Client: The target is a DUF3892 domain-containing protein from Comamonadaceae: MTLSVQIHYVNKVPRTDIHHSIKSVGGRNPDGKIWKLDLANAVAKALDATYRFYVSTGGKSVWVSVVKSASGHLYLKTDADSLNVNNLLSLPEFP

The starting binder is a nanobody: EVQLVESGGGLVQPGGSLRLSCAASGYTISTLNMGWYRQAPGKGREFVAAINYVGITNYADSVKGRFTISRDNSKNTVYLQMNSLRAEDTAVYYCAALRGVNDDFDYWGQGTQVTVSS

Structure prediction before any mutation:
């Protein structure tokens, strides 16, 4: 089953490699409860099509894809990012 | 206590169209993620389409371009428009609701039969 899921929050750490700066992603279910997935689990759920992640800011929604860094690290990145800007990095931390 | 009732199934010729409805009661669907599944005899339930609470859709590859899921929150109803039907679309179609990110569906309907036969 593929459910479209909005990412609202990220847990970030300061890193020189921005591809490793996200440790977990999360959001708010319609009932108000917060969900959280570690990056590895979020990547797994995207790869097996359990979830299809997106971000939504300013009324615009952008899909999130699994991407592989030069070092072989799998991470999440917003699609159609022609300036190589990952909009996930601009999301707030968990409340 | 969401209750889901499917309707609109029937017998249709190949290439034909049907529109399934899923009327919800007990909750407003405006806060629910909704989906359609189908089950042919002797097979497990197969994902068909989903629409999240803000209206973003996903489809199984086998139905992309032929089926359209939609929601009408004012009628508390979800629809599945099925075009260009094929014999392999024959199944019982189930409406389902999911509250959020987790592994389980919370609510299921009783199903409506769709038969595509010449």
């Amino acid at each position: 089953m593929t459910l479209s899921v909005q990412i609202h929050y990220v847990n970030k750490v300061p890193r020189t490699d921005i591809h490793h700066s996200i440790k977990s992603v999360g959001g708010r279910n319609p009932d108000g409860k917060i969900w959280k997935l570690d990056l590895a689990n979020a990547v797994a759920k995207a790869l097996d099509a359990t979830y299809r992640f997106y971000v939504s800011t300013g009324g615009k929604s952008v899909w999130v894809s699994v991407v592989k860094s030069a070092s072989g690290h799998l991470y999440l990145k917003t699609d159609a990012d022609s300036l190589n800007v990952n909009n996930l990095l601009s999301l707030p931390e968990f409340p | 206590e969401v209750q889901l009732v499917e309707s609109g199934g029937g017998l249709v010729q190949p290439g034909g169209s049907l529109r399934l409805s899923c009327a919800a009661s007990g909750y407003t669907i405006s806060t629910l993620n909704m989906g359609w599944y189908r089950q042919a005899p002797g097979k497990g339930r197969e994902f068909v389409a989903a629409i999240n609470y803000v209206g973003i859709t996903n489809y199984a590859d086998s139905v992309k371009g032929r089926f359209t899921i939609s929601r009408d929150n004012s009628k508390n109803t979800v629809y599945l428009q099925m075009n260009s039907l094929r014999a392999e679309d024959t199944a019982v179609y189930y409406c389902a609701a999911l509250r959020g990110v987790n592994d389980d569906f919370d609510y299921w309907g009783q199903g409506t039969q769709v038969t595509v036969s010449s």

Consultant: Every structure and binding outcome here is computed, and none is measured.

Client: Numbering each chain sequentially, binder Thr31 and Arg99 graze target Pro30, while Asp104 has no steady partner. Is p.Thr31Ser/p.Arg99Tyr/p.Asp104Glu predicted to bind worse than the start?

Consultant: Yes, worse, so the start remains the working design. The mutant has no reliable pose, and such sparse contacts don't explain why.

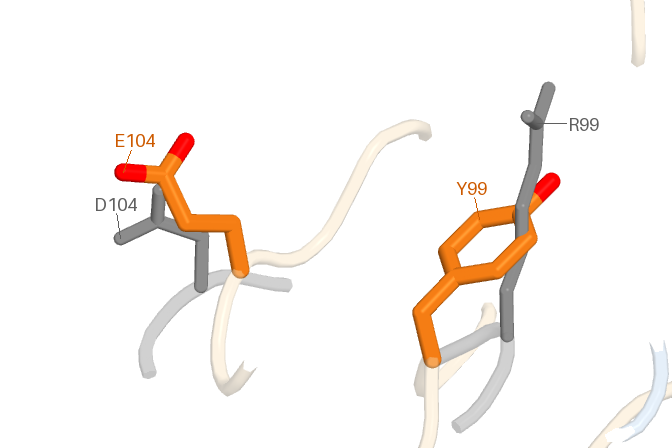
Binder p.Arg99Tyr/p.Asp104Glu, old side chains gray and new orange, with no target residues (otherwise blue) near enough to draw. Here and below, any dashes link polar atoms that lie close in one sampled model; some don't hold up in repeat predictions, and the text doesn't count them.

Client: Binder Asn33 rests against target Leu3, and Tyr53 against target Pro30. Is p.Asn33Leu/p.Tyr53Leu expected to hold on as well?

Consultant: No, far less well, with no clear placement. Leucine may be a poor substitute for an aromatic face against proline, though either replacement could be responsible.

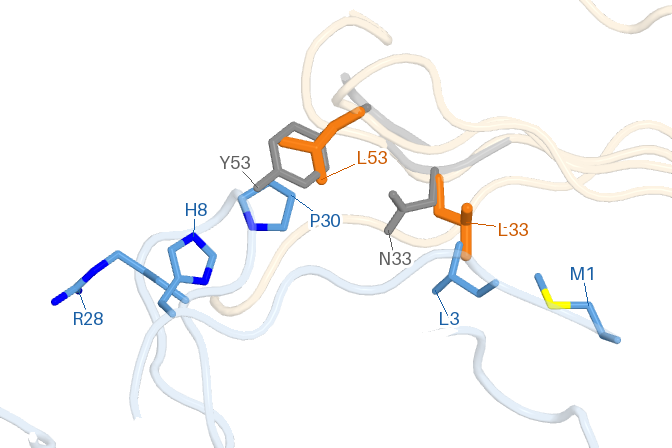
Overlaid on the earlier pose, p.Asn33Leu/p.Tyr53Leu with target Leu3 and Pro30.

Client: Binder Tyr27 lacks steady contacts, Arg99 grazes target Pro30, and Asn102's backbone hydrogen-bonds to target Tyr51. Would p.Tyr27Arg/p.Arg99Tyr/p.Asn102Gly leave binding unaffected?

Consultant: No, predicted binding rises, and this becomes the working design. Those contacts stay the same, since glycine can supply a backbone bond too, and binder Tyr37 gains a hydrogen bond to target Met1's backbone. Glycine's flexibility may help CDR3 settle, but its effect isn't isolated.

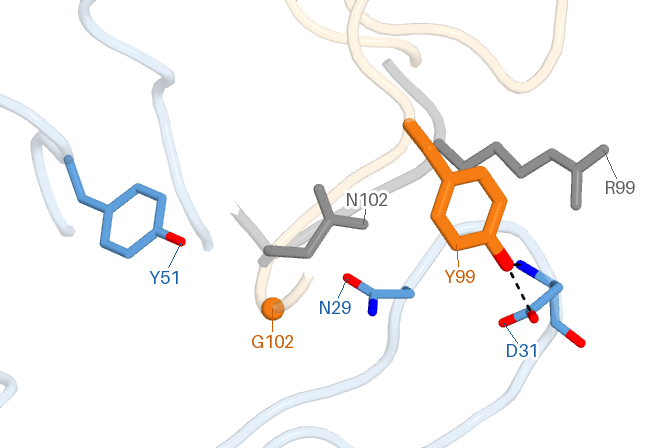
Binder p.Arg99Tyr/p.Asn102Gly with target Asn29, Asp31 and Tyr51.

Client: Binder Val54, Ala97 and Tyr99 brush target Tyr54, Met1 and Pro30, respectively. Is p.Val54Ile/p.Ala97Trp/p.Tyr99Arg worse than the working design?

Consultant: Yes, predicted binding is far worse, and the pose is uncertain. Tryptophan may be too bulky for alanine's space.

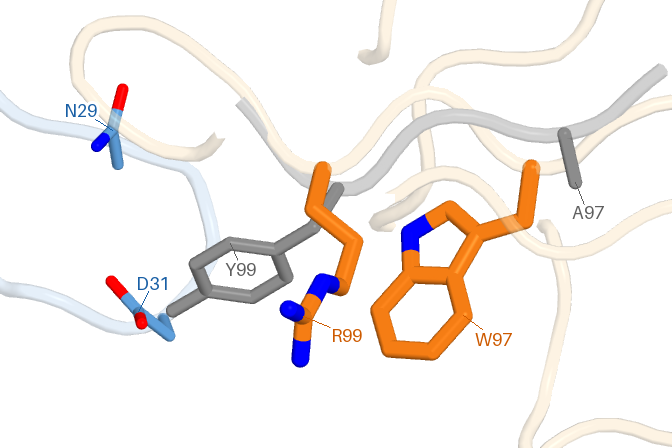
Binder p.Ala97Trp/p.Tyr99Arg with target Asn29 and Asp31.

Client: Binder Asn52 hydrogen-bonds to the target's Tyr54 and Ser4 backbone, while Gly35 and Tyr99 skim target Met1 and Pro30. Does p.Gly35Asp/p.Asn52Leu/p.Tyr99Pro hold on as well?

Consultant: No, its modelled grip is far weaker, without a dependable pose. Leucine's side chain cannot make asparagine's hydrogen bonds, and proline may distort CDR3.

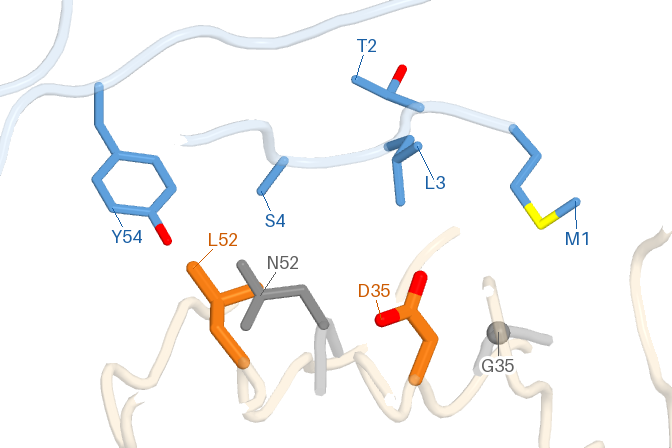
Binder p.Gly35Asp/p.Asn52Leu with target Met1, Ser4 and Tyr54.

Client: Binder Tyr53 meets target Pro30; Ile56 covers target Ser4, Tyr54 and Trp63; Asn58 hydrogen-bonds to target Ser4 and Arg52. Would p.Tyr53Asp/p.Ile56Gln/p.Asn58Arg leave binding unchanged?

Consultant: No, predicted binding drops sharply, and no convincing complex emerges. Polar replacements probably sacrifice hydrophobic packing, and arginine may repel target Arg52.

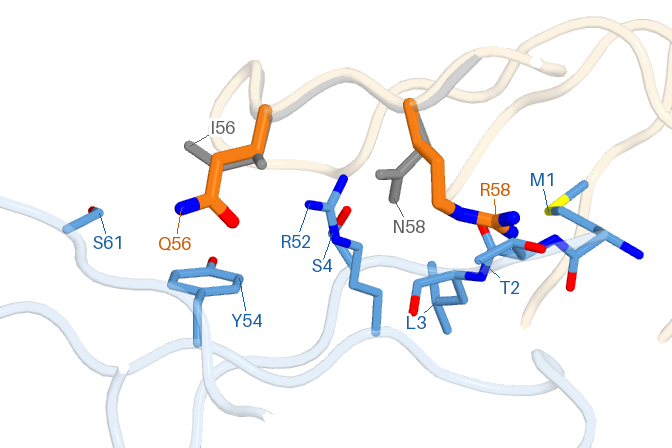
Overlaid on the earlier pose, p.Ile56Gln/p.Asn58Arg with target Ser4, Arg52 and Tyr54.

Client: Binder Val54 grazes target Tyr54, while Thr28 and Asp104 lack steady partners. Is p.Thr28Ser/p.Val54Thr/p.Asp104Glu worse at binding?

Consultant: No, it's predicted to be better, and all three carry forward. Threonine keeps valine's shape and adds a hydroxyl; its new hydrogen bond to target Tyr54 may contribute. Binder Tyr53 and Tyr99 also engage target Asn29, while Ser28 and Glu104 stay unengaged. The gain comes despite lost contacts with target Met1, Ser4 and Trp63, and binder Lys64 approaching the like-charged target Arg52.

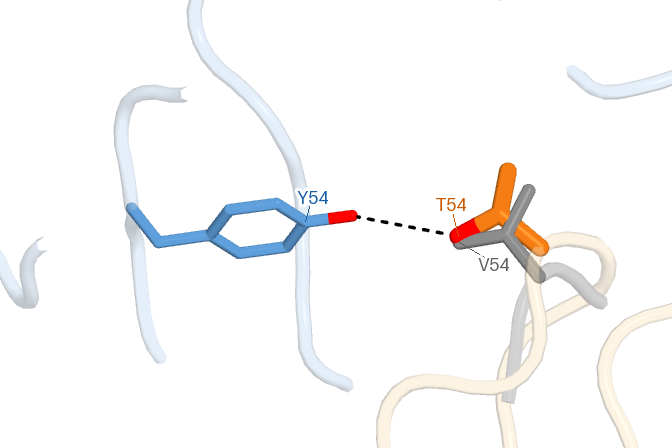
Binder p.Val54Thr with target Tyr54.

Client: Binder Asn52 bonds to target Ser4 and Tyr54, Thr57 skims target Ser4 and Trp63, and Tyr99 hydrogen-bonds to target Asn29 and Asp31. Does p.Asn52Tyr/p.Thr57Gln/p.Tyr99Trp hold on as well?

Consultant: No, far less well in the prediction, which leaves its placement unresolved. Larger rings may disrupt both sets of hydrogen bonds.

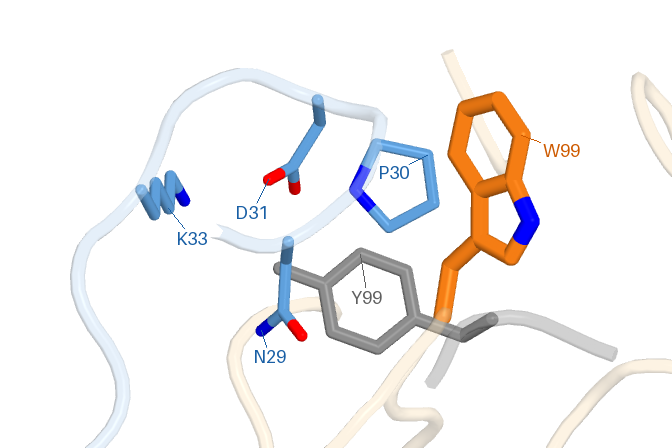
Binder p.Tyr99Trp with target Asn29 and Asp31.

Client: Binder Leu32 brushes target Pro30, and Asn52 has those same bonds. Would p.Leu32Asn/p.Asn52His leave binding unaffected?

Consultant: No, computed binding falls steeply, with no trustworthy pose. Histidine can hydrogen-bond, but perhaps not with the geometry these target strands require.

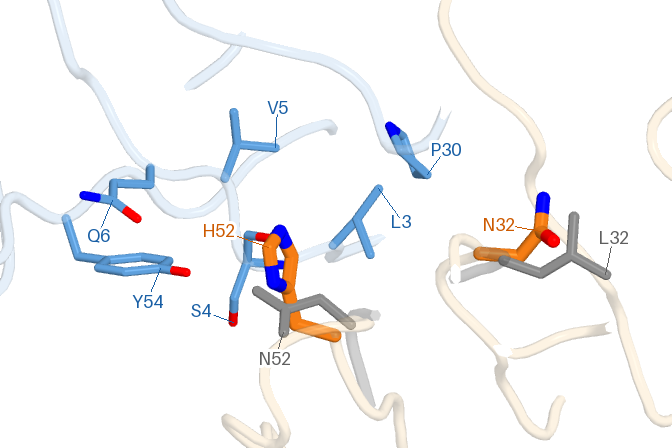
Overlaid on the earlier pose, p.Leu32Asn/p.Asn52His with target Ser4, Pro30 and Tyr54.

Client: Binder Val101 nestles among target Val5, Trp35, Leu37 and Tyr51, its backbone bonding to target Asn29. Gly100's backbone bonds to target Tyr51, and Tyr53 meets target Asn29 and Pro30. Is p.Tyr53Met/p.Gly100Ala/p.Val101Leu worse?

Consultant: Yes, it's predicted to bind far worse, with no settled pose. Leucine may overfill the hydrophobic pocket, alanine may strain the loop, and methionine lacks tyrosine's ring.

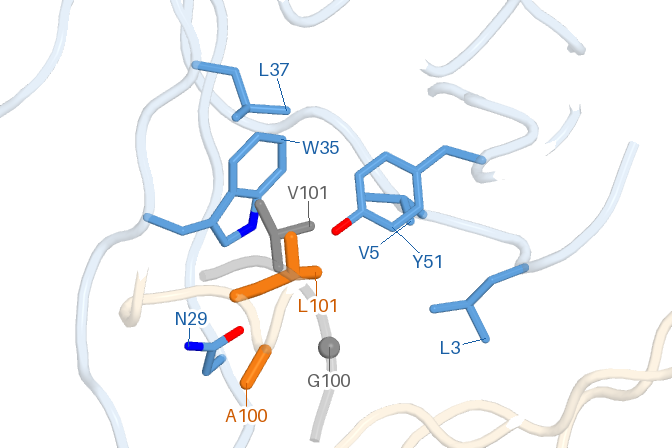
Binder p.Gly100Ala/p.Val101Leu with target Val5, Trp35 and Tyr51.

Client: Binder Asn33 contacts target Leu3, Tyr99 target Asn29 and Asp31, and Gly100 target Tyr51. Does p.Asn33Leu/p.Tyr99Gly/p.Gly100Glu keep its grip?

Consultant: No, its expected hold is far weaker and its position unclear. Removing the ring and adding a charge next door may unsettle CDR3.

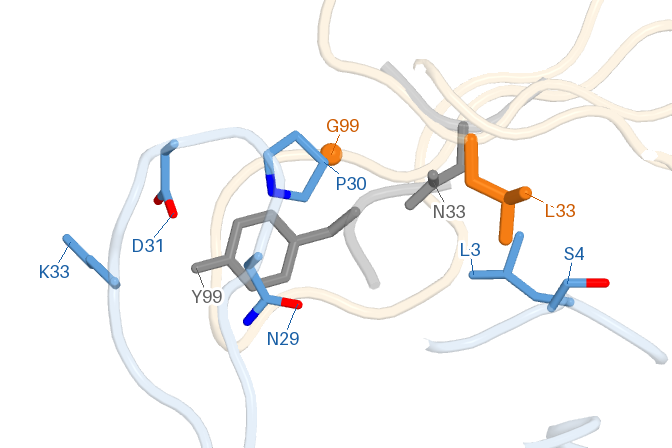
Overlaid on the earlier pose, p.Asn33Leu/p.Tyr99Gly with target Leu3, Asn29 and Asp31.

Client: Binder Ala50 grazes target Thr2, while Asn52 and Ile56 both engage target Ser4 and Tyr54. Would p.Ala50Asp/p.Asn52Ser/p.Ile56Tyr leave binding unchanged?

Consultant: No, predicted binding drops greatly, without a reliable pose. Serine may be too short to bridge both partners, and aspartate may bury a charge.

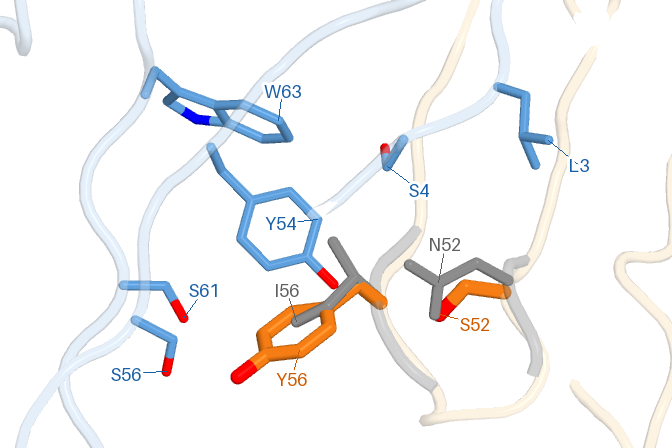
Overlaid on the earlier pose, p.Asn52Ser/p.Ile56Tyr with target Ser4, Tyr54 and Trp63.

Client: Binder Thr31 skims target Pro30, and Thr54 hydrogen-bonds to target Tyr54. Is p.Thr31Asn/p.Thr54Gln worse at binding?

Consultant: Yes, far worse by prediction. Yet Asn31 packs against target Pro30, Gln54 bonds to target Gln6 and Tyr54, and Ile56 regains target Trp63. Binder Tyr53's packing and Tyr99's bond with target Asn29 disappear, which may outweigh those additions.

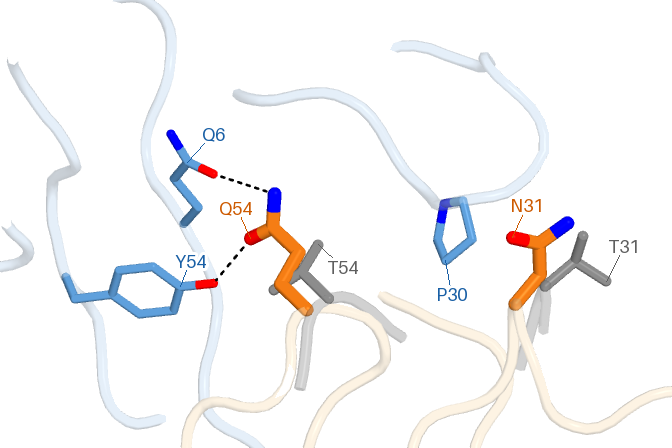
Binder p.Thr31Asn/p.Thr54Gln with target Gln6, Pro30 and Tyr54.

Client: Binder Thr31, Tyr53 and Tyr99 line the target's Asn29–Asp31 stretch. Does p.Thr31Asn/p.Tyr53Asp/p.Tyr99Arg hold on as well?

Consultant: No, its modelled hold is far weaker. Asn31 and Asp53 meet target Pro30, but Arg99 only brushes target Leu3, and Gly100 loses its bond to target Tyr51. Weakened CDR3 anchoring is a plausible cause.

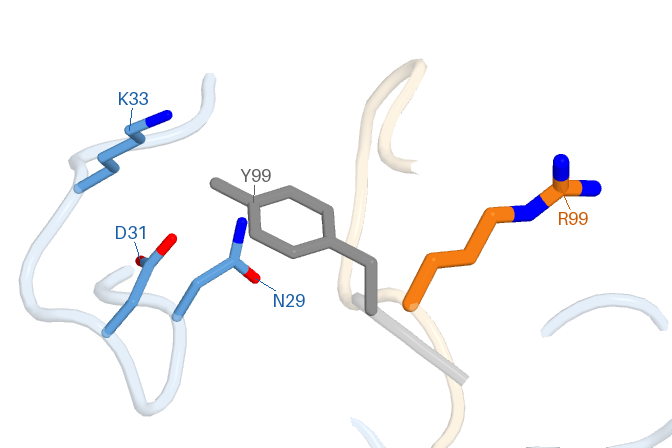
Binder p.Tyr99Arg with target Asn29 and Asp31.

Client: Binder Thr31 grazes target Pro30, Asn58 bonds to target Arg52, and Val101 fills the target's hydrophobic pocket. Would p.Thr31Glu/p.Asn58Pro/p.Val101Ile leave binding unaffected?

Consultant: No, predicted binding falls sharply, and placement is uncertain. Proline lacks asparagine's side-chain amide and may distort the backbone; even isoleucine might crowd the pocket.

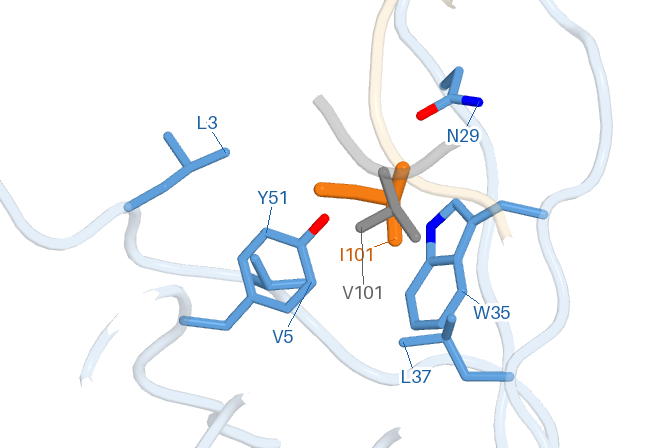
Binder p.Val101Ile with target Val5, Trp35 and Tyr51.

Client: Binder Ile56 lies against target Ser4 and Tyr54, with Val101 in that pocket. Is p.Ile56Val/p.Val101Asn worse?

Consultant: Yes, computed binding is far worse, with no clear pose. Burying a polar amide among hydrophobic residues is probably costly, and shortening Ile56 may loosen its packing.

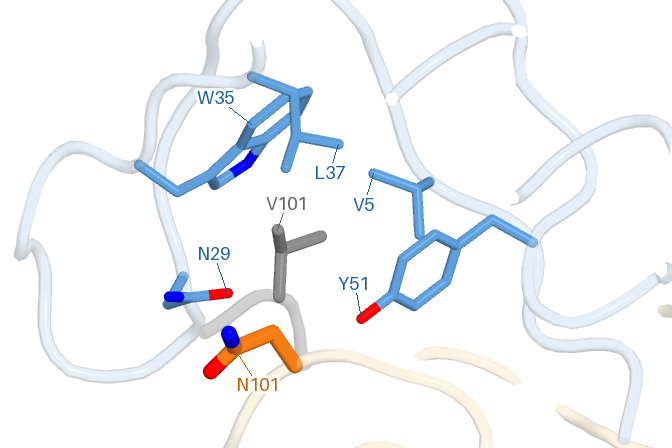
Overlaid on the earlier pose, p.Val101Asn with target Val5, Trp35 and Tyr51.

Client: Binder Leu98 and Asp106 have no steady target contacts in the working design. Does p.Leu98Gly/p.Asp106Arg hold on as well?

Consultant: Yes, and even better in the prediction, so both carry forward. Neither new residue makes steady contact, suggesting an indirect effect through CDR3's shape or charge. Binder Ile56 regains target Trp63, and Asn58 trades target Arg52 for Thr2 and Ser4. Binder Tyr53 releases target Asn29, and Thr54 loses its bond to target Tyr54, so that bond seems dispensable.

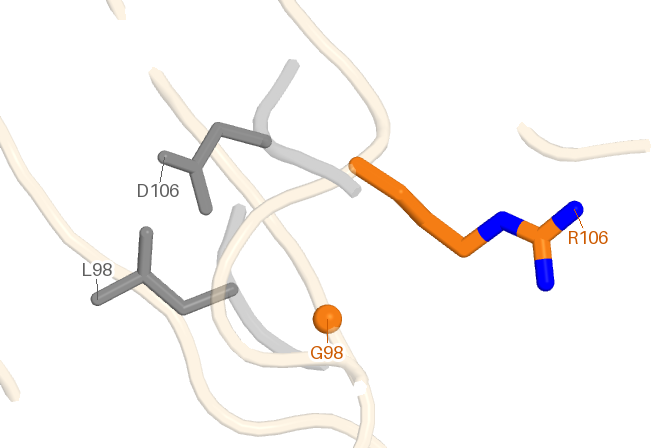
Binder p.Leu98Gly/p.Asp106Arg, with no target residue near enough to draw.

Client: Binder Tyr53 rests on target Pro30, and Ile56 on target Ser4, Tyr54 and Trp63. Would p.Tyr53Asp/p.Ile56Gly leave binding unchanged?

Consultant: No, expected binding drops steeply, without a convincing pose. Together they probably strip away much of CDR2's nonpolar contact surface.

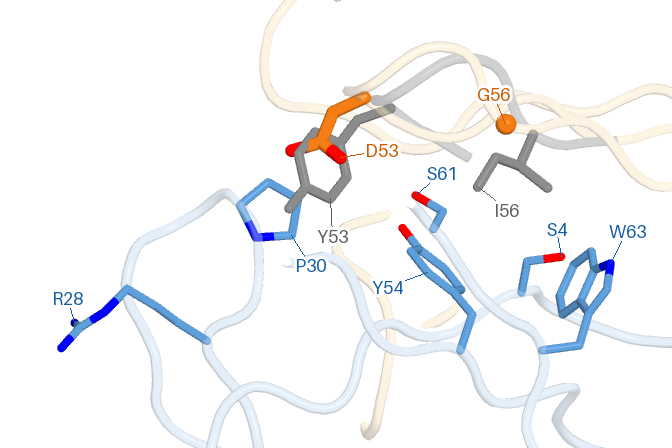
Binder p.Tyr53Asp/p.Ile56Gly with target Pro30, Tyr54 and Trp63.

Client: Binder Thr54 now skims target Tyr54, and Tyr99 leans on target Asp31. Is p.Thr54Lys/p.Tyr99Lys worse at binding?

Consultant: Yes, it's predicted to be worse. Lys54 hydrogen-bonds to target Gln6, and binder Tyr53 and Asn58 gain bonds too. However, Lys99 only grazes target Asn29 and Pro30, and Glu104 leaves target Met1. The lost packing may matter more than the added bonds.

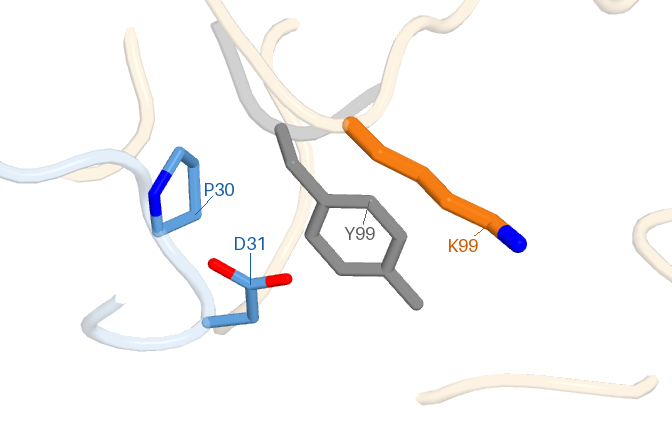
Binder p.Tyr99Lys with target Pro30 and Asp31.

Client: Which design comes out best?

Consultant: It carries p.Tyr27Arg/p.Thr28Ser/p.Val54Thr/p.Leu98Gly/p.Arg99Tyr/p.Asn102Gly/p.Asp104Glu/p.Asp106Arg, has a confidently modelled interface, and is predicted to bind far better than the start: EVQLVESGGGLVQPGGSLRLSCAASGRSISTLNMGWYRQAPGKGREFVAAINYTGITNYADSVKGRFTISRDNSKNTVYLQMNSLRAEDTAVYYCAAGYGVGDEFRYWGQGTQVTVSS

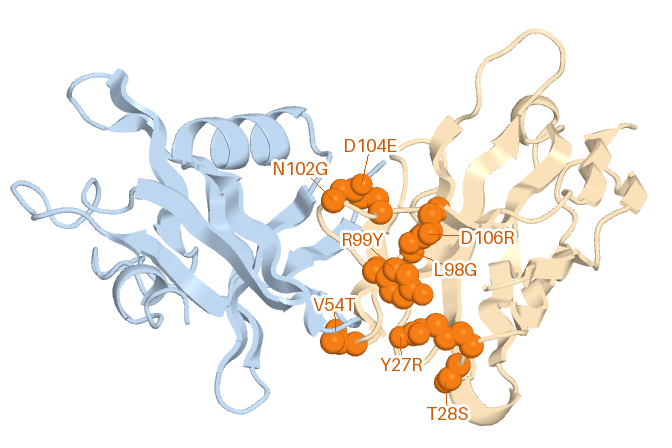
The whole final complex, target pale blue and binder pale orange, with side chains differing from the start as orange spheres.

Client: What does this target want from a binder?

Consultant: The predictions favor small, hydrophobic Val101 against target Val5, Trp35 and Tyr51, and Asn52's compact amide bridging the target's Ser4 backbone and Tyr54. Around them, they favor aromatic Tyr53 and Tyr99 on target Pro30 and Asp31, aliphatic Ile56 against target Tyr54 and Trp63, and small, polar Asn33 and Asn58 along target Thr2 to Ser4. Binder Tyr37, Phe47, Glu104 and Phe105 surround target Met1, with Glu104 also hydrogen-bonding to target Tyr51.

They disfavor resizing Val101 or making it polar, replacing Asn52, and removing the binder's packing side chains at 53, 56 or 99, although every mutant combines replacements, so individual roles remain inferred. Extra hydrogen bonds alone guarantee nothing. The predicted gains come from keeping the central contacts while adjusting their periphery and the supporting loops.